Designing a nanobody against a Carnobacteriaceae thioredoxin

This site on a Carnobacteriaceae thioredoxin poses a problem of mixed chemistry. Acidic side chains and lysines lie among hydrophobic residues, across strands, loops and helices. A binder has to cover the greasy parts while leaving nearby polar groups with either a partner or access to water.

Target sequence: MLNRGNYEEDIKEFIEITAEELEEKLASGEEAIVYIGKPVCPYCRKFVPKLDNVRKEQGLTIHYVNSQDTPTNPALQSIRAKMGVALVPSMVTVDGPGRFTNLNIDSSTSEEELIAVLRK

Starting nanobody (VHH) sequence: QVQLQESGGGLVQAGGSLTLSCAVSGLTFKHYAMGWFRQAPGKEREFVAAIDWSGSTTYYTDSVKGRFTISRDNAKNTVFLQMNSLKPEDTAVYYCAALRPRYGNRPLEPEAYRYWGQGTQVTVSS

Modelled complex:
Amino acid sequence: MLNRGNYEEDIKEFIEITAEELEEKLASGEEAIVYIGKPVCPYCRKFVPKLDNVRKEQGLTIHYVNSQDTPTNPALQSIRAKMGVALVPSMVTVDGPGRFTNLNIDSSTSEEELIAVLRK
Amino acid sequence: QVQLQESGGGLVQAGGSLTLSCAVSGLTFKHYAMGWFRQAPGKEREFVAAIDWSGSTTYYTDSVKGRFTISRDNAKNTVFLQMNSLKPEDTAVYYCAALRPRYGNRPLEPEAYRYWGQGTQVTVSS
Repeated sequence: MLNRGNYEEDIKEFIEITAEELEEKLASGEEAIVYIGKPVCPYCRKFVPKLDNVRKEQGLTIHYVNSQDTPTNPALQSIRAKMGVALVPSMVTVDGPGRFTNLNIDSSTSEEELIAVLRK
Repeated sequence: QVQLQESGGGLVQAGGSLTLSCAVSGLTFKHYAMGWFRQAPGKEREFVAAIDWSGSTTYYTDSVKGRFTISRDNAKNTVFLQMNSLKPEDTAVYYCAALRPRYGNRPLEPEAYRYWGQGTQVTVSS
């Protein structure tokens, strides 16, 4: 399909954070909506255009953690294990100090389904 | 611990100007849209202005358009409200607040904001 796979364009309005910054948000309890994924992942490339459409329509602030370096980055390994993020694309929300929810989405999750899980 | 601390309020004559500041600590300020609200005695808290996390999009209630300017300095974790051409009707306690991530399309609603300052009094004499 046309222009499929322009990952950088699709994520440009997300706020990129590090694994360390995500850990800090979890500790402090700052509310956050977090997408975890990587540019080389075909499922992530399928997912992010849908997520960006939902972001626009619902006026969401979405943080992005680039998972590409997980094999060599202990902070990524740690936070992903803590939050149950075995596969990407994944989404989690931080809802209070030490409290998070794994939304259990995958690349086939529809925009309507995304809206439903994020409205809560 | 999150703190939003307003300053810059005071007594001013009609037609005058004030700049309010809100210093933010305990959260990642650059990731939050911020708002200003005000509450006059005997009235409900009302929306004044809001600014998105990047500073590129601003919102104003109709009664302050052209007179008030919201801005932010992400390096100093501070949001500002420049108030010009002040009127007695602007007399209120002014609150800054940080918008919840799920409510970016509802910046006018106080319920969309998670963290609030304690307020600063602005009094405009005729």

Residues are numbered sequentially along each chain, rather than by an antibody scheme. All structures and outcomes here are computed predictions, and none is measured. Each mutant is made from and compared with the baseline, the best design up to that point.

1. Q: Hypothetically, would R100N make this binder worse at binding the target or better? A: Worse, by prediction. R100, in the binder's CDR3, forms a salt bridge with target E31. Asparagine is shorter and neutral, so it cannot replace that charge pairing, and the mutant has no reliably modelled binding position. The baseline keeps R100.

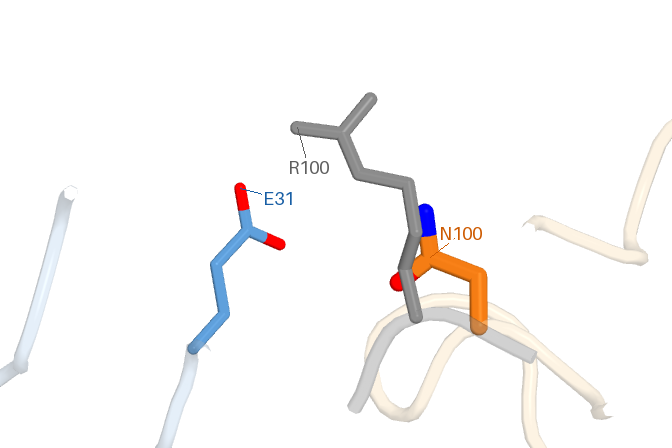
R100N beside target E31, with the old side chain in gray, the new one in orange and target residues in blue. Each close-up shows one of several predicted models, with close polar atoms joined by dashes; the text follows the consensus of the predictions, so the two can differ.

2. Q: Would R114Y be expected to help or hurt the interaction with the target? A: Hurt. R114, later in CDR3, also forms a salt bridge with target E31. Tyrosine offers a ring and a hydroxyl but no positive charge, and the mutant's placement becomes uncertain. This glutamate seems to benefit from both arginines, and R114 stays.

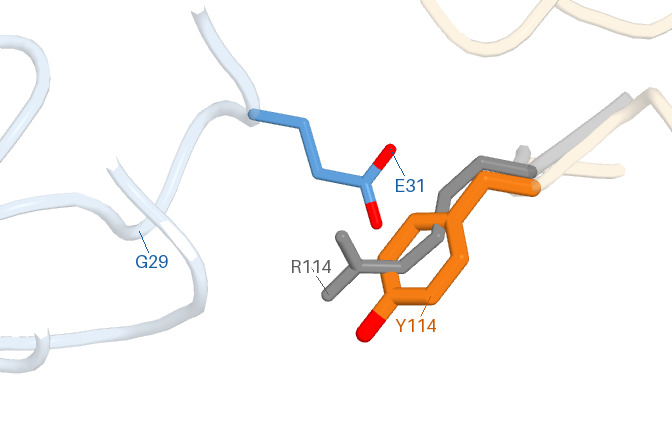
R114Y with target G29 and E31.

3. Q: For predicted binding, is the P101F variant an upgrade or a downgrade? A: A downgrade. In CDR3, P101 rests against target E31 and I33, and its backbone hydrogen-bonds to that of target T61. Phenylalanine yields no dependable complex. It may be too bulky, or the loop may need proline's rigidity, so the change is dropped.

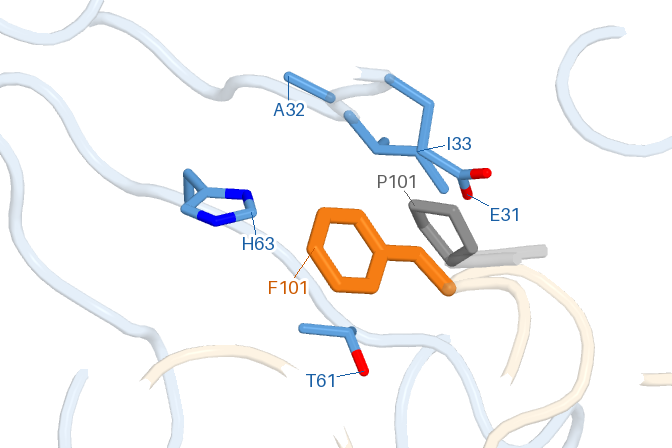
P101F with target E31, A32, I33, T61 and H63.

4. Q: In the model, does L27F leave binding intact? A: Yes, and it improves it. Position 27 of CDR1 lies against target E30 as either leucine or phenylalanine. The broader ring might fit better or steady the loop, but the contacts alone do not explain the gain. L27F enters the baseline.

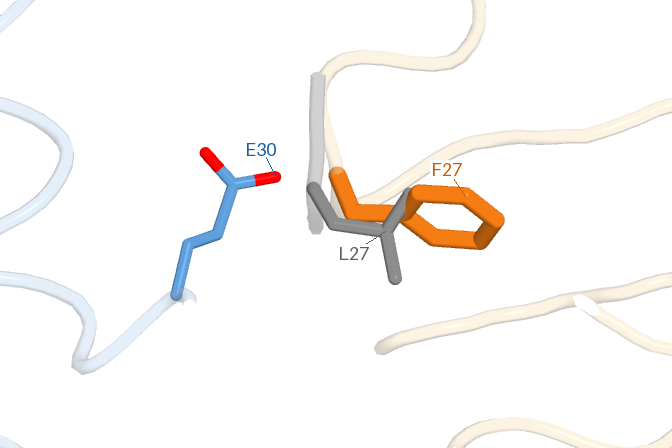
L27F beside target E30.

5. Q: Would the H31I variant hurt the binder's predicted grip on the target? A: Yes, it would weaken it greatly. The binder's H31, in CDR1, touches target I15 and H63 and hydrogen-bonds to target K25. Isoleucine is hydrophobic but lacks both the flat ring and a nitrogen to accept that bond. No convincing complex emerges, and histidine stays.

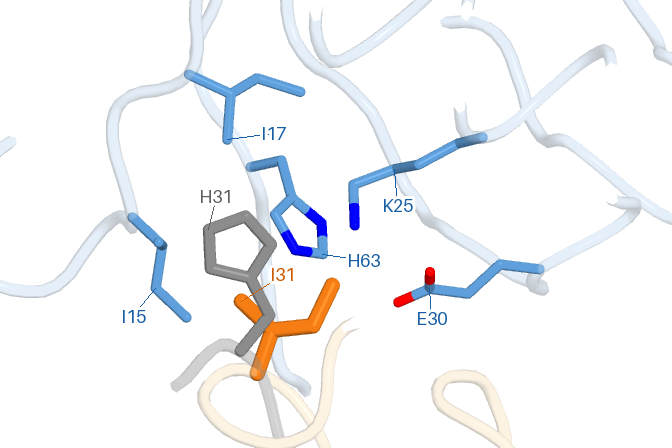
H31I with target I15, I17, K25, E30 and H63.

6. Q: Hypothetically, would Y103D make modelled binding worse or better? A: Neither better nor worse. Y103 in CDR3 has no consistent contact with the target in this baseline, and aspartate only grazes target G59. With little to lose or gain here, even a new charge seems to be tolerated. The baseline is unchanged.

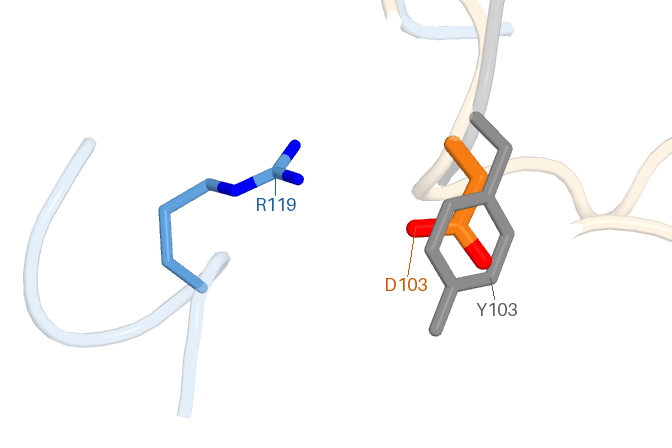
Y103D with target R119.

7. Q: Would N105G help or hurt the predicted interaction? A: Hurt, and badly. N105 in CDR3 leans on target Q58. Glycine removes the side chain and makes the backbone more flexible, and either effect could explain why the mutant finds no settled position on the target. N105 is retained.

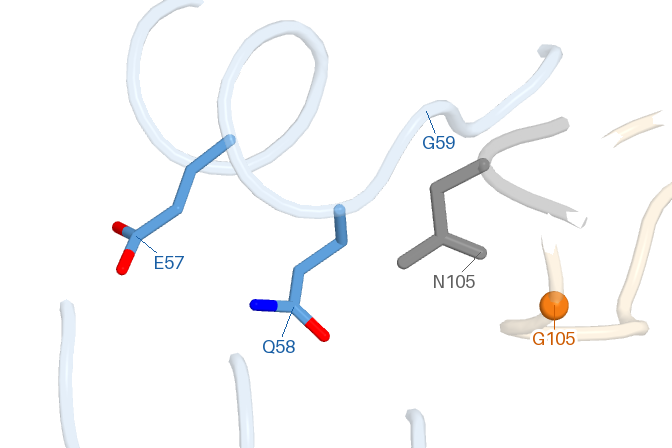
N105G laid onto the earlier design's pose, with target E57, Q58 and G59.

8. Q: For computed binding to the target, is R100K an upgrade or a downgrade? A: A downgrade. Lysine keeps the positive charge of the arginine that pairs with target E31, yet the complex can no longer be modelled with confidence. Charge alone appears insufficient, perhaps because arginine reaches farther and its flat guanidinium group can engage both carboxylate oxygens. R100 stays.

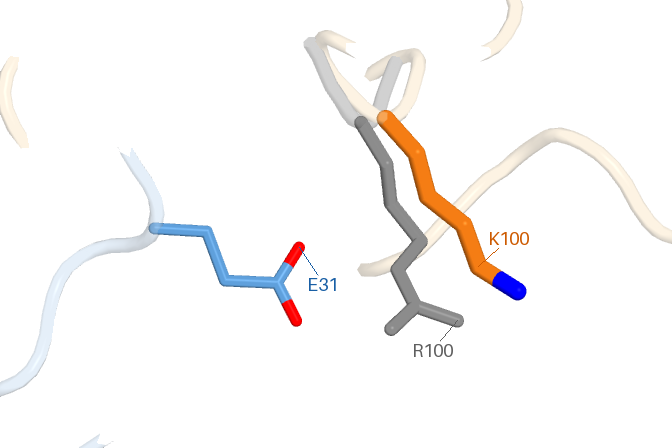
R100K beside target E31.

9. Q: Does P101V leave predicted binding intact? A: No, it impairs it severely. The binder's P101 touches target E31 and makes its backbone hydrogen bond with target T61, whereas valine leaves the binding arrangement unresolved. Valine is close to proline in size, so bulk alone is an unlikely explanation, and proline's hold on the loop shape is a better one. The change is discarded.

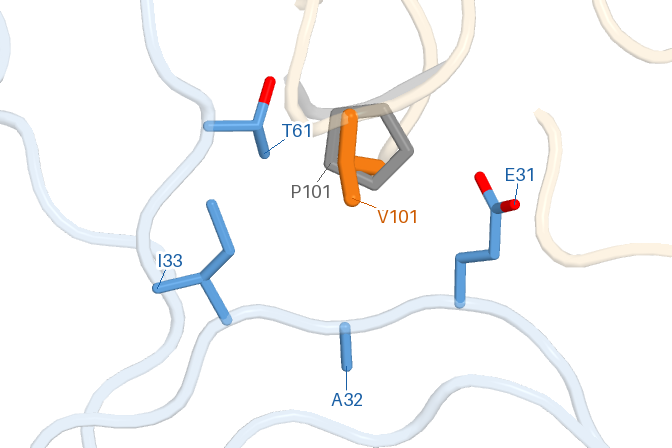
P101V with target E31, A32, I33 and T61.

10. Q: Would the H31N variant hurt the binder's modelled grip on the target? A: Yes, it would weaken it sharply. Asparagine could in principle hydrogen-bond to target K25, but it has no ring to lay against target I15 and H63, and no trustworthy complex results. Together with H31I, this suggests that the position needs histidine's combination of shape and polarity. The binder keeps H31.

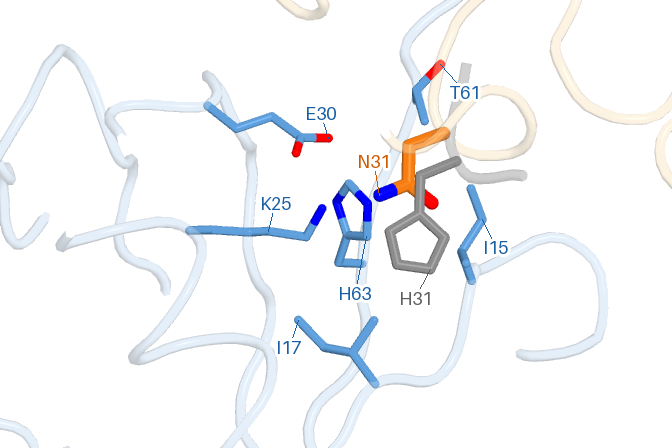
H31N with target I15, I17, K25, E30, T61 and H63.

11. Q: Hypothetically, would R102Y make this binder worse at binding the target or better? A: Better, by prediction. R102 in CDR3 contacts target I33, forms a salt bridge with target D95 and hydrogen-bonds to the backbone of target L118. Tyrosine gives up those polar links and lies against target I33 and K120. A ring plausibly suits the isoleucine and the lysine's hydrocarbon stem. The gain comes even though the binder's R100 now sits near the like charge of K120. R102Y joins L27F in the baseline.

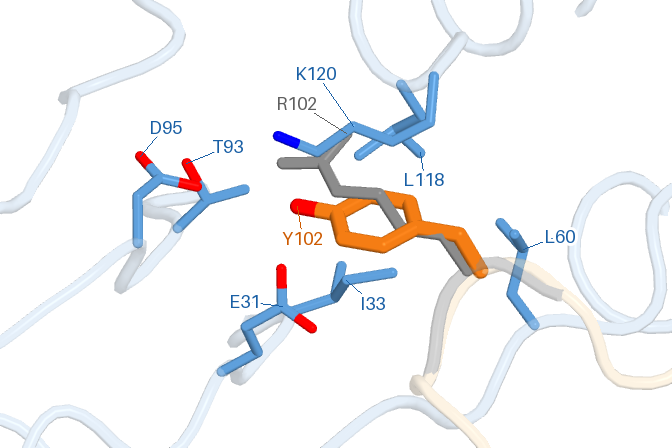
R102Y with target E31, I33, L60, T93, D95, L118 and K120.

12. Q: Would N105T be expected to help or hurt the interaction? A: Hurt. In this baseline, the binder's N105 touches target Q58 and G59 and hydrogen-bonds to the Q58 backbone. Threonine keeps only the touch on Q58, perhaps because it is short and branches close to the backbone. New contacts from binder Y32 to target E30 and binder P101 to target I33 do not compensate, so N105 stays.

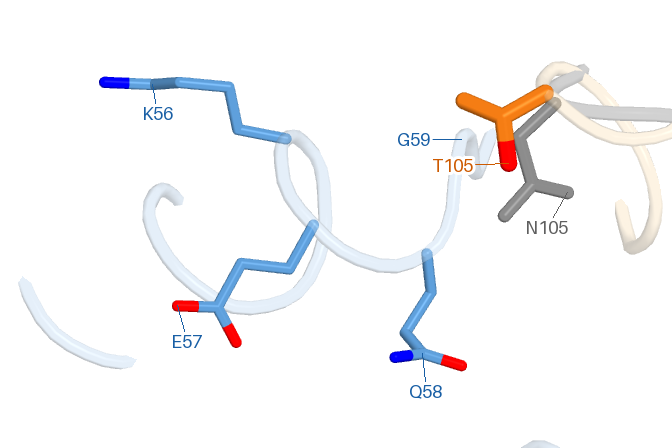
N105T with target K56, E57, Q58 and G59.

13. Q: For predicted binding, is the P101L variant an upgrade or a downgrade? A: A large downgrade. Proline still sits against target E31 with its backbone bonded to target T61, while the leucine mutant cannot be placed reliably. Hydrophobic replacements of different sizes all fare worse, which suggests that proline's backbone constraint is what matters. P101 remains.

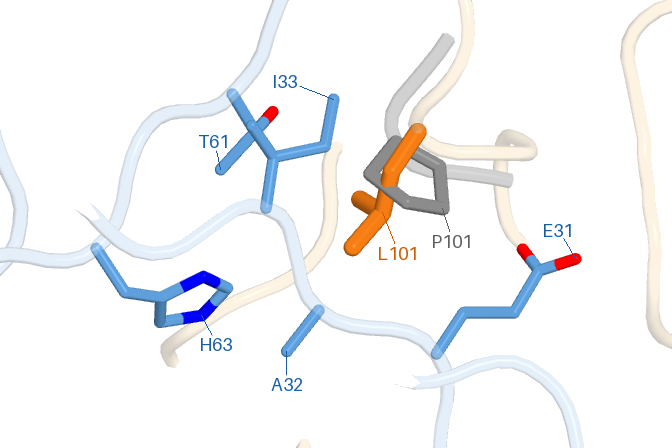
P101L with target E31, A32, I33, T61 and H63.

14. Q: In the model, does N105R leave binding intact? A: Yes, essentially untouched. Arginine loses the hydrogen bond to the target Q58 backbone but still lies along target Q58 and G59, and binder P101 gains contact with target I33. Set beside glycine and threonine, this suggests that covering that stretch matters more than the particular bond. With no clear gain, the baseline keeps N105.

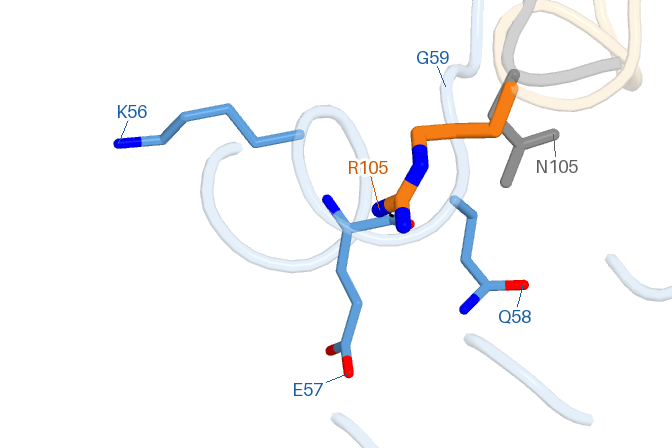
N105R with target K56, E57, Q58 and G59.

15. Q: Would the G104F variant hurt the binder's predicted grip on the target? A: Yes, it would weaken it. G104 in CDR3 makes a backbone-to-backbone hydrogen bond with target G59. Phenylalanine preserves the bond and adds contact with G59, so the contacts do not account for the loss. The loop may need a shape that glycine adopts more easily, and G104 is kept.

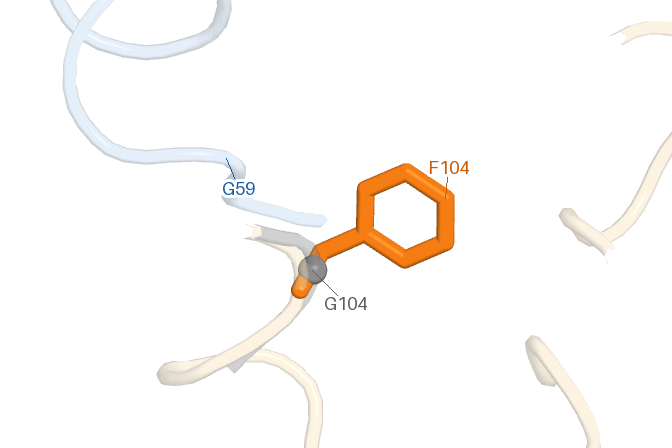
G104F beside target G59.

16. Q: Hypothetically, with tyrosine now at 102, would R100K make modelled binding worse or better? A: Worse. The binder's R100 rests on target E31 and forms its salt bridge there, despite being close to the positive target K120. Lysine holds no lasting contact with the target. Arginine's reach and geometry again appear to matter, and it stays.

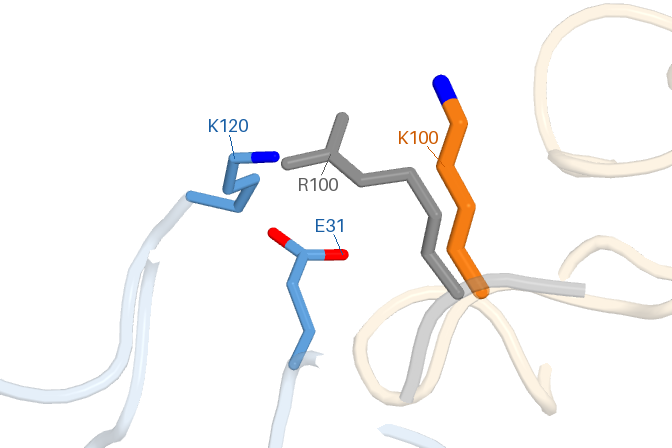
R100K with target E31 and K120.

17. Q: Would Y32H help or hurt the predicted interaction with the target? A: Help. Position 32 of CDR1 hydrogen-bonds to target E30 as either tyrosine or histidine, and in the mutant binder P101 also gains contact with target I33. The smaller ring may let the loops settle closer while still satisfying the glutamate. Y32H is carried forward with L27F and R102Y.

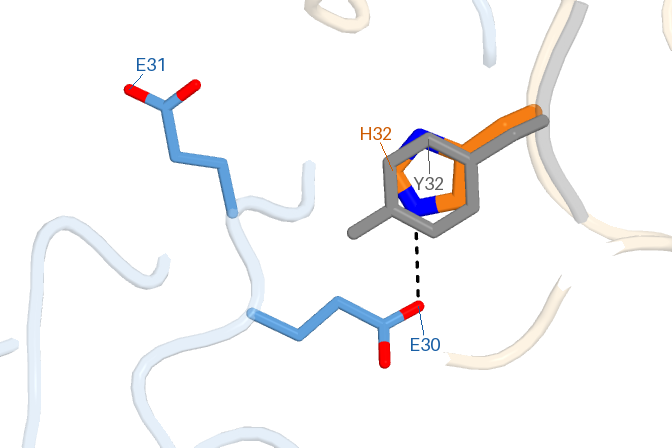
Y32H with target E30 and E31.

18. Q: For computed binding to the target, is Y103H an upgrade or a downgrade? A: Neither; a sideways move. The binder's Y103 now leans on target K120, whereas histidine only brushes K120 and G59. Elsewhere, binder F27 gains contact with target E30, binder Y102 gains a hydrogen bond to target D95, and binder R100 is no longer close to K120. However, binder N105 loses its contact with target G59 and its bond to the target E57 backbone. These shifts seem to cancel, and Y103 stays.

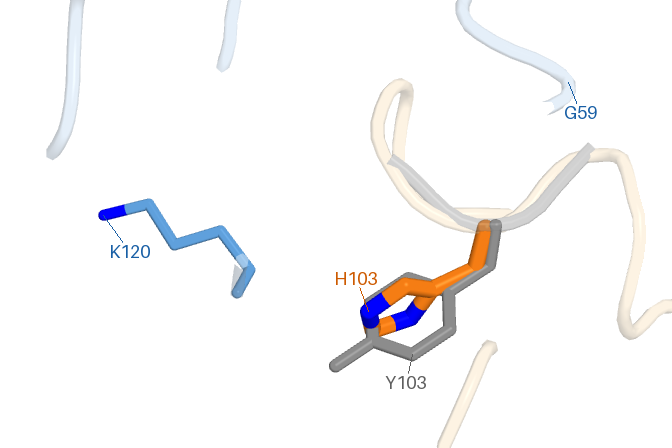
Y103H with target G59 and K120.

The best design overall is L27F/Y32H/R102Y. Its interface is modelled with confidence, and it is predicted to bind far better than the starting nanobody.

Final sequence: QVQLQESGGGLVQAGGSLTLSCAVSGFTFKHHAMGWFRQAPGKEREFVAAIDWSGSTTYYTDSVKGRFTISRDNAKNTVFLQMNSLKPEDTAVYYCAALRPYYGNRPLEPEAYRYWGQGTQVTVSS

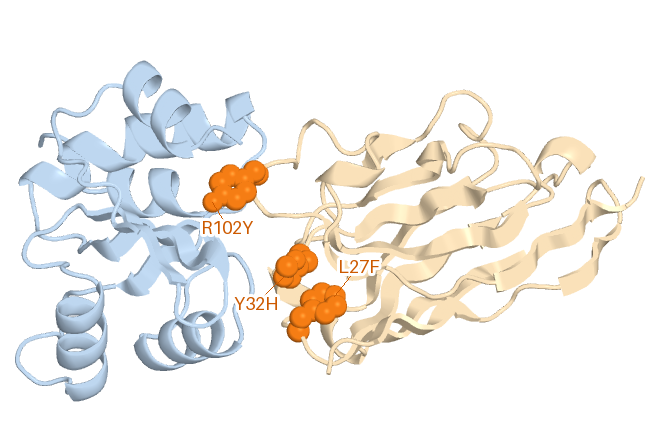
The whole final complex, with the target in pale blue, the binder in pale orange and the side chains that differ from the start as orange spheres.

In CDR3, the predictions favor arginines at 100 and 114 to pair with target E31. They favor proline at 101 and glycine at 104, whose backbones bond to target T61 and G59. Position 102 does better with tyrosine than arginine, lying against target I33, L118 and K120. Position 105 appears to need a side chain that can cover target Q58 and G59, as asparagine and arginine do, while 103 tolerates both aspartate and histidine.

In CDR1, the predictions favor histidine at 31 to meet target I15, K25 and H63, histidine at 32 to hydrogen-bond with target E30, and phenylalanine at 27. The binder's T28 also bonds to target E30, and W53 in CDR2 rests on target I15, though neither is varied here.

The changes to avoid, on these predictions, are replacing P101 or H31 in the binder, removing either arginine partner of target E31 (even for lysine at 100), putting a bulky ring at 104, and using glycine or threonine at 105.